# Fitting a minibinder to the loops of a bacterial cupin

The surface this binder covers is made of loops, where exposed hydrophobic side chains sit among charged and polar groups. It belongs to a bacterial cupin type-2 domain-containing protein.

Target sequence: MKTITTLLLSLFSLLVYSQEFVGEFNKVRPDSAFENIHIHQISTNPNSTTFAIWVKNKVKIHKHVNHVEHIYITQGEGRFQLGSTTYHIEPGDLIIVPEDTWHGVSVTSDVPLRVISIQTPEFNGIDRIFKD

Starting 75-residue minibinder: DEKALEELQKELEEVKEKAPPKFAKVAEKYFKKNVELYRQRIEEAGGNDEELKKRMLKEIRQFLNNIKEENKKQQ

Predicted complex (target, then binder):
């Protein structure tokens, strides 16, 4: 009886990890009203931090000295500056921002830009330098 | 120049003394990378670019301010 209980707790822990988060990104919504940028943290651990980000107007040029950022566009359109080059971006586009690379975006669509942003390693809220 | 970096390093040490150990370790790691990048960029520019030095010091100052702000949030 106790051995079975211990096994069930161990199995429950494994099931929770394997199914801890399975979600439809298109159903993720901003937590509150916002004027320009809303950032929602989906998950975080020592290896990475995952955000859902909505942008209505623009994100000022900035960089992450100690992080690589992967950005996947799920909604909206814009002009994305990466280093010295500007790209048109739209749903389905993937952007890889290397460490220490200036980047920013201006939204051109009526709907907000919505992205999945993955920072590697864990994002602790300090690795953001604005160009200004 | 080196004096400005020493002052920033002293401020970092003061912040680290009051921060959680894990956060302090990450902050120090990132600060060191910023300083290394500063020195590399100045050397690549020949050591004479005063506007670059000023801009890089401003970036390091901004990073230190981010550390201070984030440490307050974790209090």
């Amino acid at each position: 009886m106790k051995t079975i209980t211990t096994l069930l707790l161990s199995l429950f822990s494994l099931l929770v990890y394997s199914q801890e988060f399975v979600g439809e990104f298109n159903k993720v919504r901003p937590d509150s009203a916002f004027e320009n940028i809303h950032i929602h943290q989906i998950s975080t651990n020592p290896n990475s931090t995952t955000f859902a980000i909505w942008v209505k107007n623009k994100v000022k040029i900035h960089k992450h000295v100690n992080h690589v950022e992967h950005i996947y566009i799920t909604q909206g359109e814009g002009r994305f500056q990466l280093g010295s080059t500007t790209y048109h971006i739209e749903p389905g586009d993937l952007i890889i921002v290397p460490e220490d690379t200036w980047h920013g975006v201006s939204v051109t669509s009526d709907v907000p830009l919505r992205v999945i942003s993955i920072q590697t390693p864990e994002f602790n809220g300090i690795d953001r330098i604005f160009k200004d | 120049d080196e004096k400005a970096l020493e002052e920033l390093q002293k401020e970092l040490e003061e912040v680290k003394e009051k921060a959680p150990p894990k956060f302090a370790k990450v902050a120090e790691k990132y600060f060191k990378k910023n300083v290394e990048l500063y020195r590399q960029r100045i050397e690549e520019a020949g050591g004479n670019d005063e506007e670059l030095k000023k801009r890089m010091l401003k970036e390091i100052r901004q990073f230190l301010n981010n550390i201070k702000e984030e440490n307050k949030k974790q209090q």

All structures and outcomes here come from computation, with nothing measured in an assay.

At the start, the binder's helix 2 lies along target V65, N66 and H67 and forms salt bridges with target E99 and D100. Helix 3 covers target I126, I129 and F130. Each design is made from the running best and compared with it.

## A to G at position 27, F to Y at position 63

This variant, modelled against the target, shows a loss in affinity. On helix 3, Y63 keeps the phenylalanine's contacts with target I126 and I129 and adds D127, while position 27 still only grazes I126. Binder K33 loses its salt bridge to target E99. Glycine may destabilize helix 2, but neither substitution is tested alone, and both are dropped.

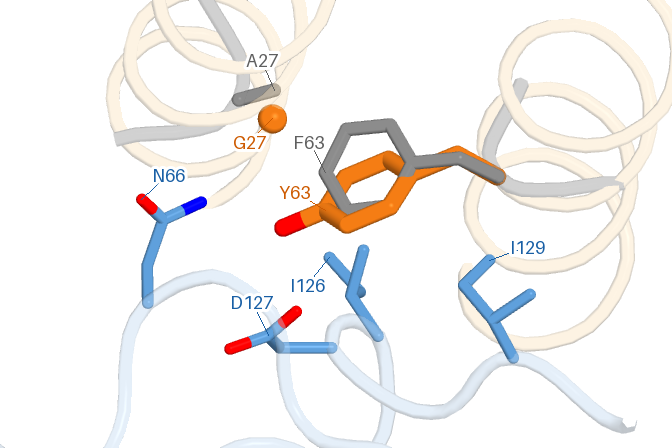
A to G at position 27 and F to Y at position 63, with old side chains gray, new ones orange, and target N66, I126, D127 and I129 blue. Only one of the repeated predictions is pictured each time, with dashes for its possible hydrogen bonds; the text counts only contacts that most of the models share.

## Y to T at position 30

This helix 2 substitution leaves predicted binding as is. The tyrosine rests against target N66, H67 and I126, whereas threonine hardly reaches the surface. A new hydrogen bond from binder N34 to target N66 may compensate. The starting design remains the running best.

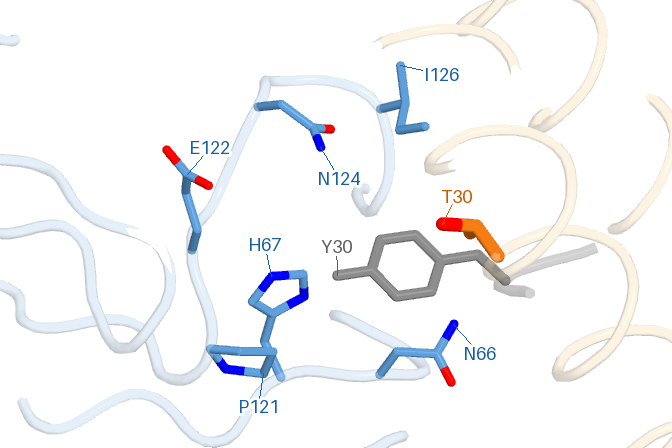
Y to T at position 30, with target N66, H67 and I126.

## I to V at position 67

The computed effect on affinity is beneficial. Both side chains meet target I126 from helix 3, but valine is one carbon smaller. Binder Y30 gains contact with target D127, and binder R41 no longer sits near the like charge of target K63, so the smaller residue may let the helices settle more comfortably. V67 is carried forward.

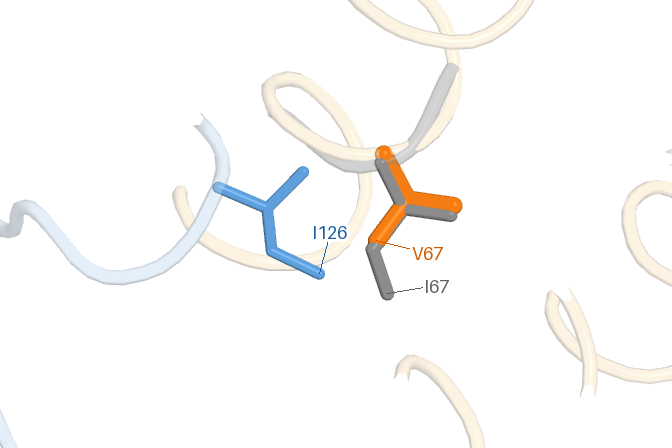
I to V at position 67, with target I126.

## N to Y at position 34

This substitution is worth a look, because it improves predicted binding. The asparagine on helix 2 touches only target V65. Tyrosine keeps that contact, reaches I129 and hydrogen bonds to D127, suggesting that a ring with a polar tip suits this mixed patch. Y34 joins the running best.

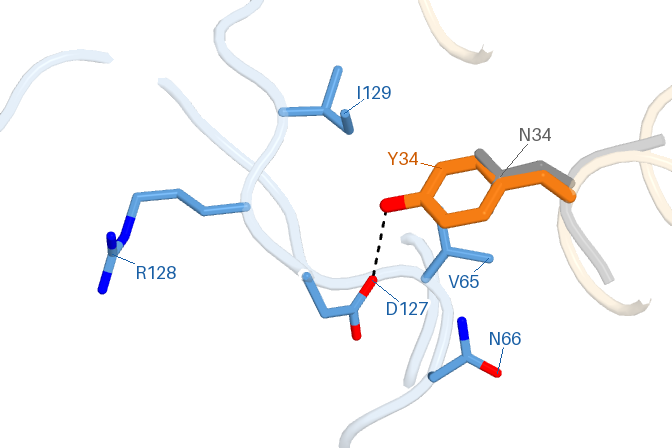
N to Y at position 34, with target V65, D127 and I129.

## K to Y at position 33

Modelled against the target, this variant loses affinity. Tyrosine lies against target N66 as lysine does, but cannot replace its salt bridge with E99. That missing charge pair is the likely cost, and K33 stays.

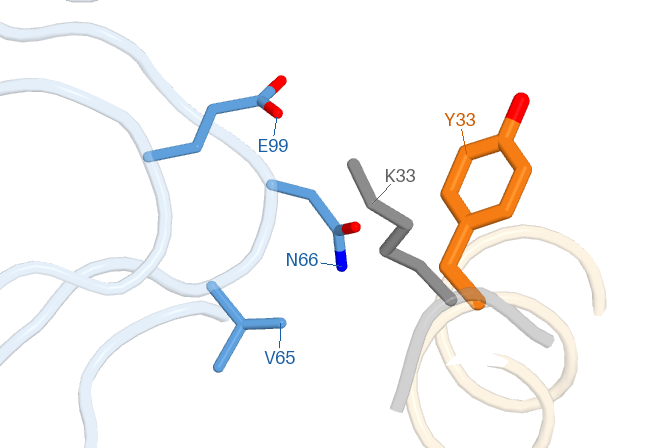
K to Y at position 33, with target V65, N66 and E99.

## K to R at position 29, Y to D at position 30

Together, these helix 2 substitutions strengthen predicted binding. Where lysine only brushes target N66, arginine rests on P121 and hydrogen bonds to H67 and the E122 backbone. Aspartate gives up the tyrosine's broad packing and hydrogen bonds to target N66, despite the like charge of D127 nearby. Arginine appears to take over the tyrosine's polar partners, but the gain belongs to the pair, and both are kept.

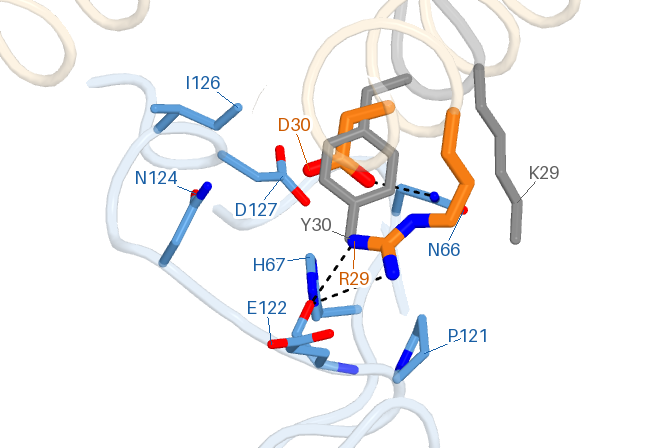
K to R at position 29 and Y to D at position 30, with target N66, H67, P121, E122 and D127.

## Q to V at position 62

No effect on affinity is expected. Valine preserves this helix 3 contact with target I129 but loses glutamine's hydrogen bond to the F130 backbone, which therefore seems dispensable. The running best keeps Q62.

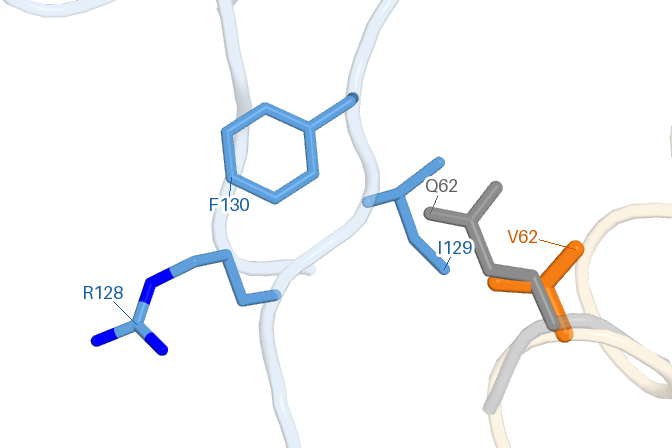
Q to V at position 62, with target I129 and F130.

## F to N at position 23

This substitution is worth a look, because it doesn't move predicted binding. Phenylalanine leans on target I126 from helix 2, while asparagine merely skims N124. Helix 3 perhaps covers I126 well enough already. F23 is retained.

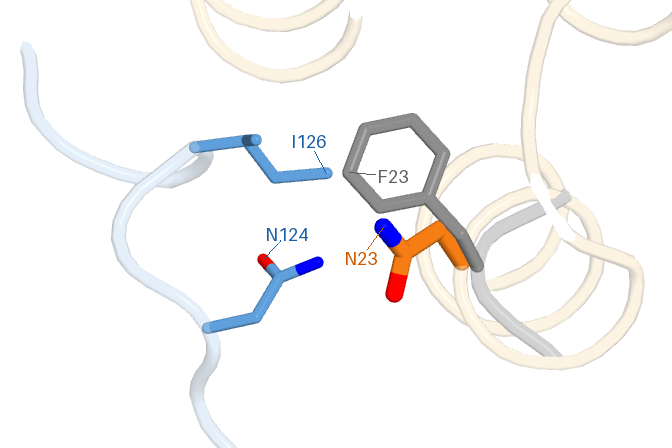
F to N at position 23, with target N124 and I126.

## R to L at position 29, D to L at position 30

This variant shows a computed loss in affinity. L29 makes none of arginine's contacts, and L30 trades a hydrogen bond for packing against target N66 and I126. Binder K33 also loses its salt bridge to target E99. The leucine pair seems a poor match for this polar stretch and is discarded.

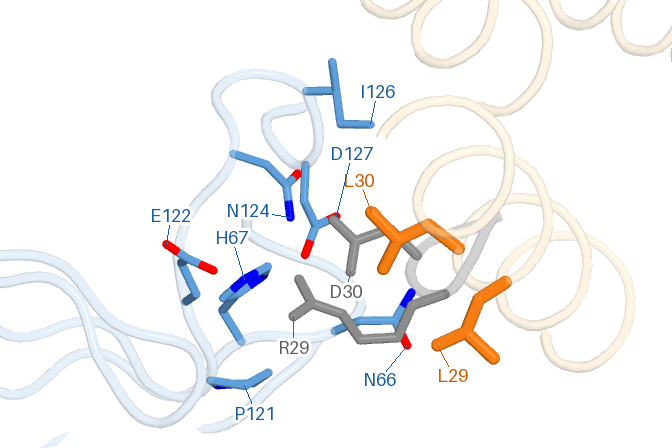
R to L at position 29 and D to L at position 30, with target N66, H67, E122 and I126.

## R to K at position 29, Y to N at position 34

Restoring these two starting residues greatly weakens predicted binding. Lysine keeps the positive charge but lets go of target H67, P121 and E122. Asparagine holds target V65 but falls short of D127 and I129. Both losses plausibly contribute, and the running best stands.

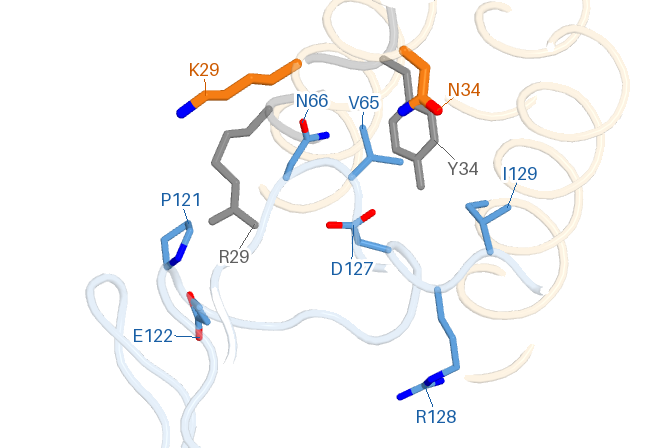
R to K at position 29 and Y to N at position 34, with target V65, P121, E122, D127 and I129.

## N to W at position 66

The predicted effect on affinity is detrimental. The binder's own N66, on helix 3, hydrogen bonds to the backbone of target I126 and R128. Tryptophan adds packing against target F130 but loses the bond to I126. A small amide apparently fits this backbone better than a bulky ring, and asparagine stays.

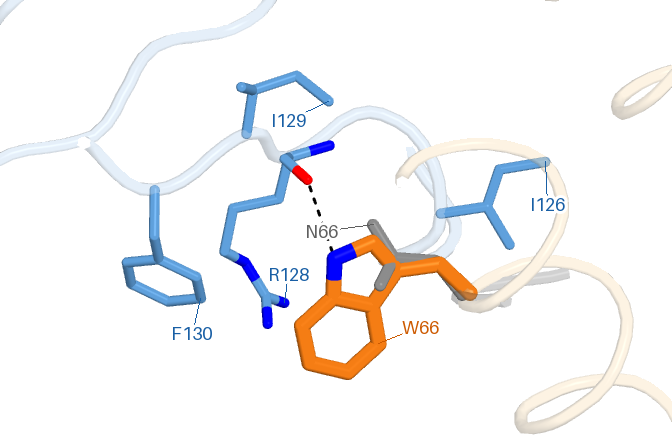
N to W at position 66, with target I126, R128 and F130.

## E to I at position 59, N to E at position 66

This helix 3 pair is worth a look, because it severely impairs predicted binding. I59 still touches target I129 but forfeits the salt bridge to K63. E66 loses the bonds to the target's I126 and R128 backbone, probably because glutamate cannot donate hydrogen bonds as asparagine does. The two costs cannot be separated, and neither substitution is kept.

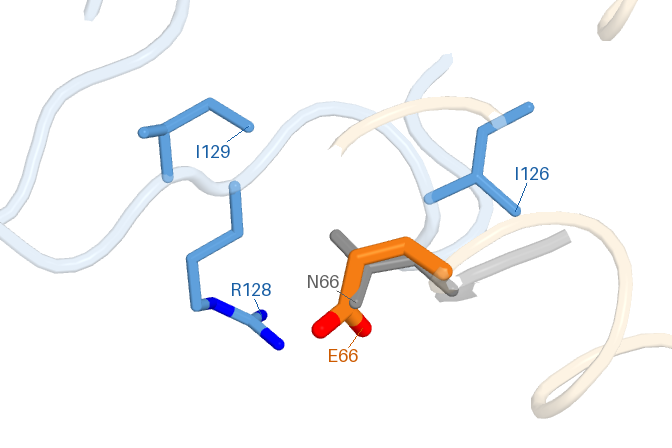
N to E at position 66, with target I126, R128 and I129.

## Y to I at position 34, Q to L at position 62

Modelled against the target, this variant shows a large loss in affinity. I34 keeps target V65 but loses D127 and I129, while L62 hardly reaches I129 and drops the bond to F130. The binder also shifts, lifting its L37 off target D100. Since position 62 tolerates valine, losing the tyrosine is the likelier cause, though this design does not isolate it. Both substitutions are dropped.

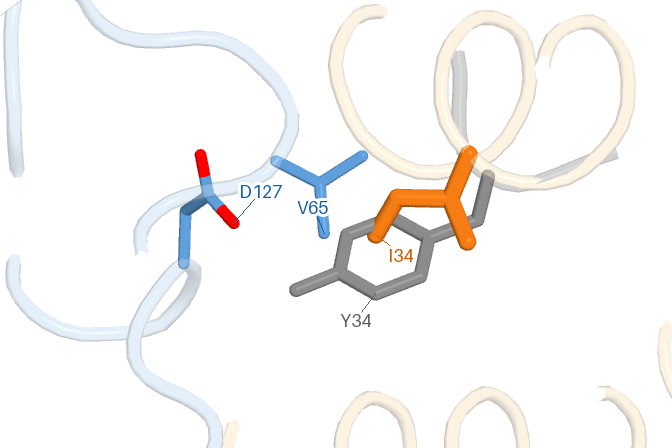
Y to I at position 34, with target V65 and D127 and the old binder laid onto the new pose.

## R to Q at position 41

No effect on affinity is expected. Arginine on helix 2 forms a salt bridge with target D100, which glutamine only grazes. Charge pairs can contribute little when water competes for them, as may happen here. R41 remains.

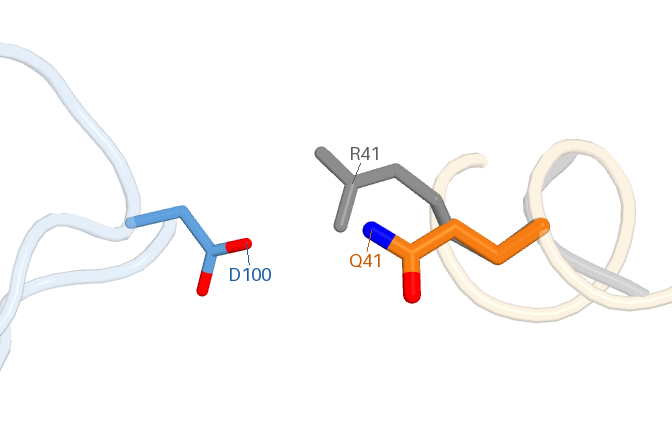
R to Q at position 41, with target D100.

## D to V at position 30, R to S at position 41

The computed effect on affinity is strongly detrimental. Valine swaps the hydrogen bond to target N66 for packing against V65, D127 and I129, and serine loses the bridge to D100. In the shifted pose, binder R29 releases target H67, P121 and E122. Valine may draw helix 2 out of place, but serine could share the blame. Neither is kept.

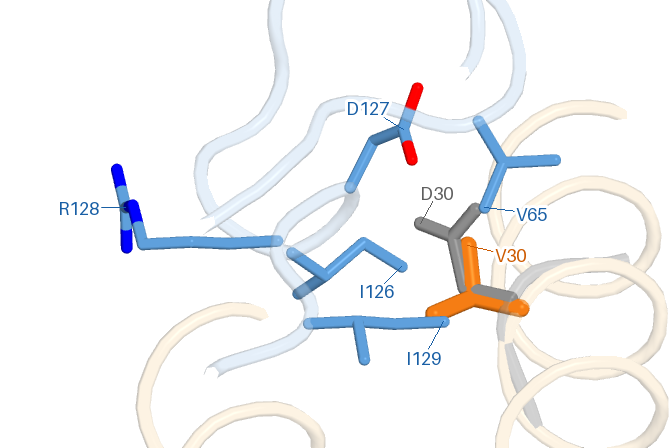
D to V at position 30, with target V65, D127 and I129 and the old binder laid onto the new pose.

## D to E at position 30

This substitution is worth a look, because it doesn't move predicted binding. Glutamate still hydrogen bonds to target N66 and now reaches I126, while binder V26 gains contact with target N124. These additions may offset binder R29 losing its hold on target H67, P121 and E122, so that hold is apparently replaceable. D30 stays.

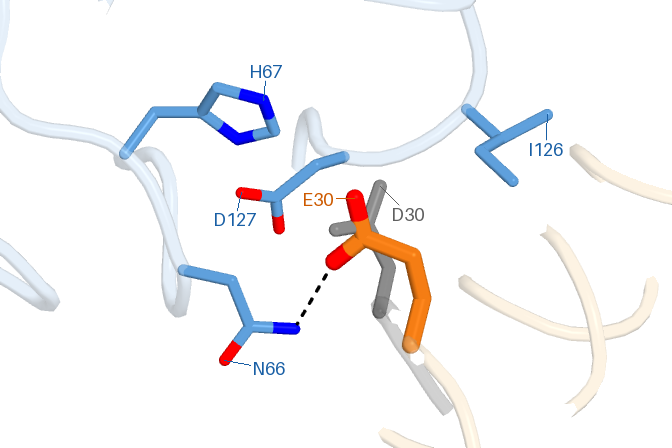
D to E at position 30, with target N66, H67, I126 and D127.

## F to M at position 23, V to F at position 26

This variant shows no change in computed affinity. Methionine takes over the contact with target I126, and F26 settles against target E122 and N124, which valine only skims. The extra helix 2 packing brings no evident benefit, and the pair is not adopted.

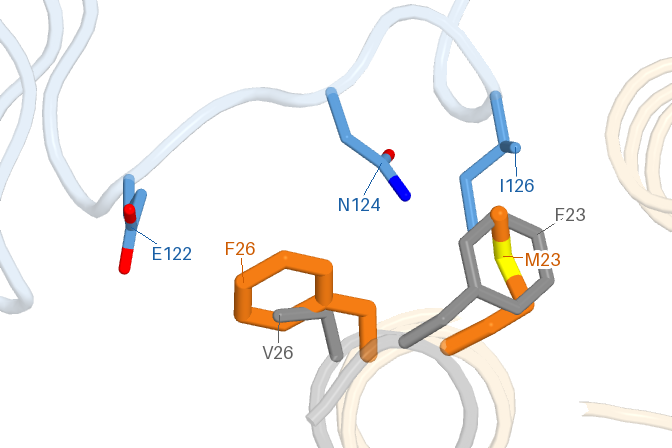
F to M at position 23 and V to F at position 26, with target E122, N124 and I126.

## V to T at position 26

This substitution leaves predicted binding as is. The two side chains are similar in shape and both scarcely reach target N124 and I126, so the added hydroxyl probably has little to act on. V26 remains.

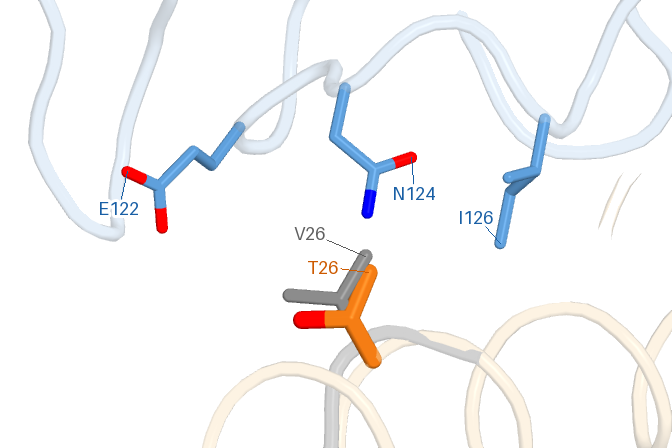
V to T at position 26, with target E122, N124 and I126.

## K to T at position 58

No effect on affinity is expected. Neither residue makes lasting contact with the target from this spot on helix 3, and the running best is unchanged.

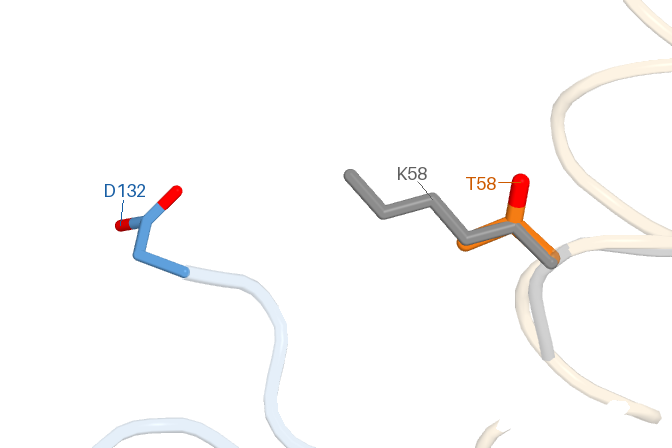
K to T at position 58, with target D132.

## The overall best design

The best design carries K to R at position 29, Y to D at position 30, N to Y at position 34 and I to V at position 67. It is predicted to bind far better than the start, and its interface is modelled with confidence.

Final sequence: DEKALEELQKELEEVKEKAPPKFAKVAERDFKKYVELYRQRIEEAGGNDEELKKRMLKEIRQFLNNVKEENKKQQ

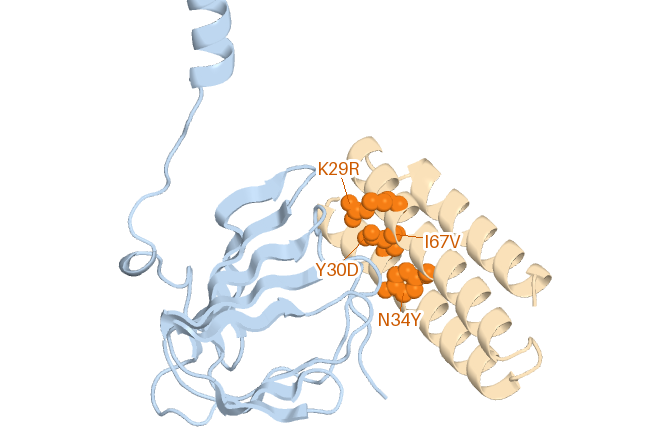
The whole final complex, with the target pale blue, the binder pale orange and the side chains that differ from the start as orange spheres.

## What this target wants from a binder

On helix 2, the predictions favor tyrosine at position 34, spanning target V65 and I129 while bonding to D127, and lysine at 33, paired with target E99. They also favor arginine at 29 together with a polar residue at 30 that can hydrogen bond to target N66, with aspartate and glutamate doing about equally well.

On helix 3, they favor a compact valine at 67 against target I126 and asparagine at 66 to bond with the loop backbone. Glutamate at 59, opposite target K63, looks worth keeping, although it is never changed alone.

Binder positions 23, 26, 41, 58 and 62 each tolerate some substitution without predicted gain. The predictions argue against tyrosine at 33, tryptophan at 66, and glycine at 27 combined with tyrosine at 63. Designs with aliphatic residues at 30 or shorter ones at 34 also fare worse, though always alongside a second substitution. Above all, avoid assuming that extra hydrophobic packing will repay a lost polar contact on these loops.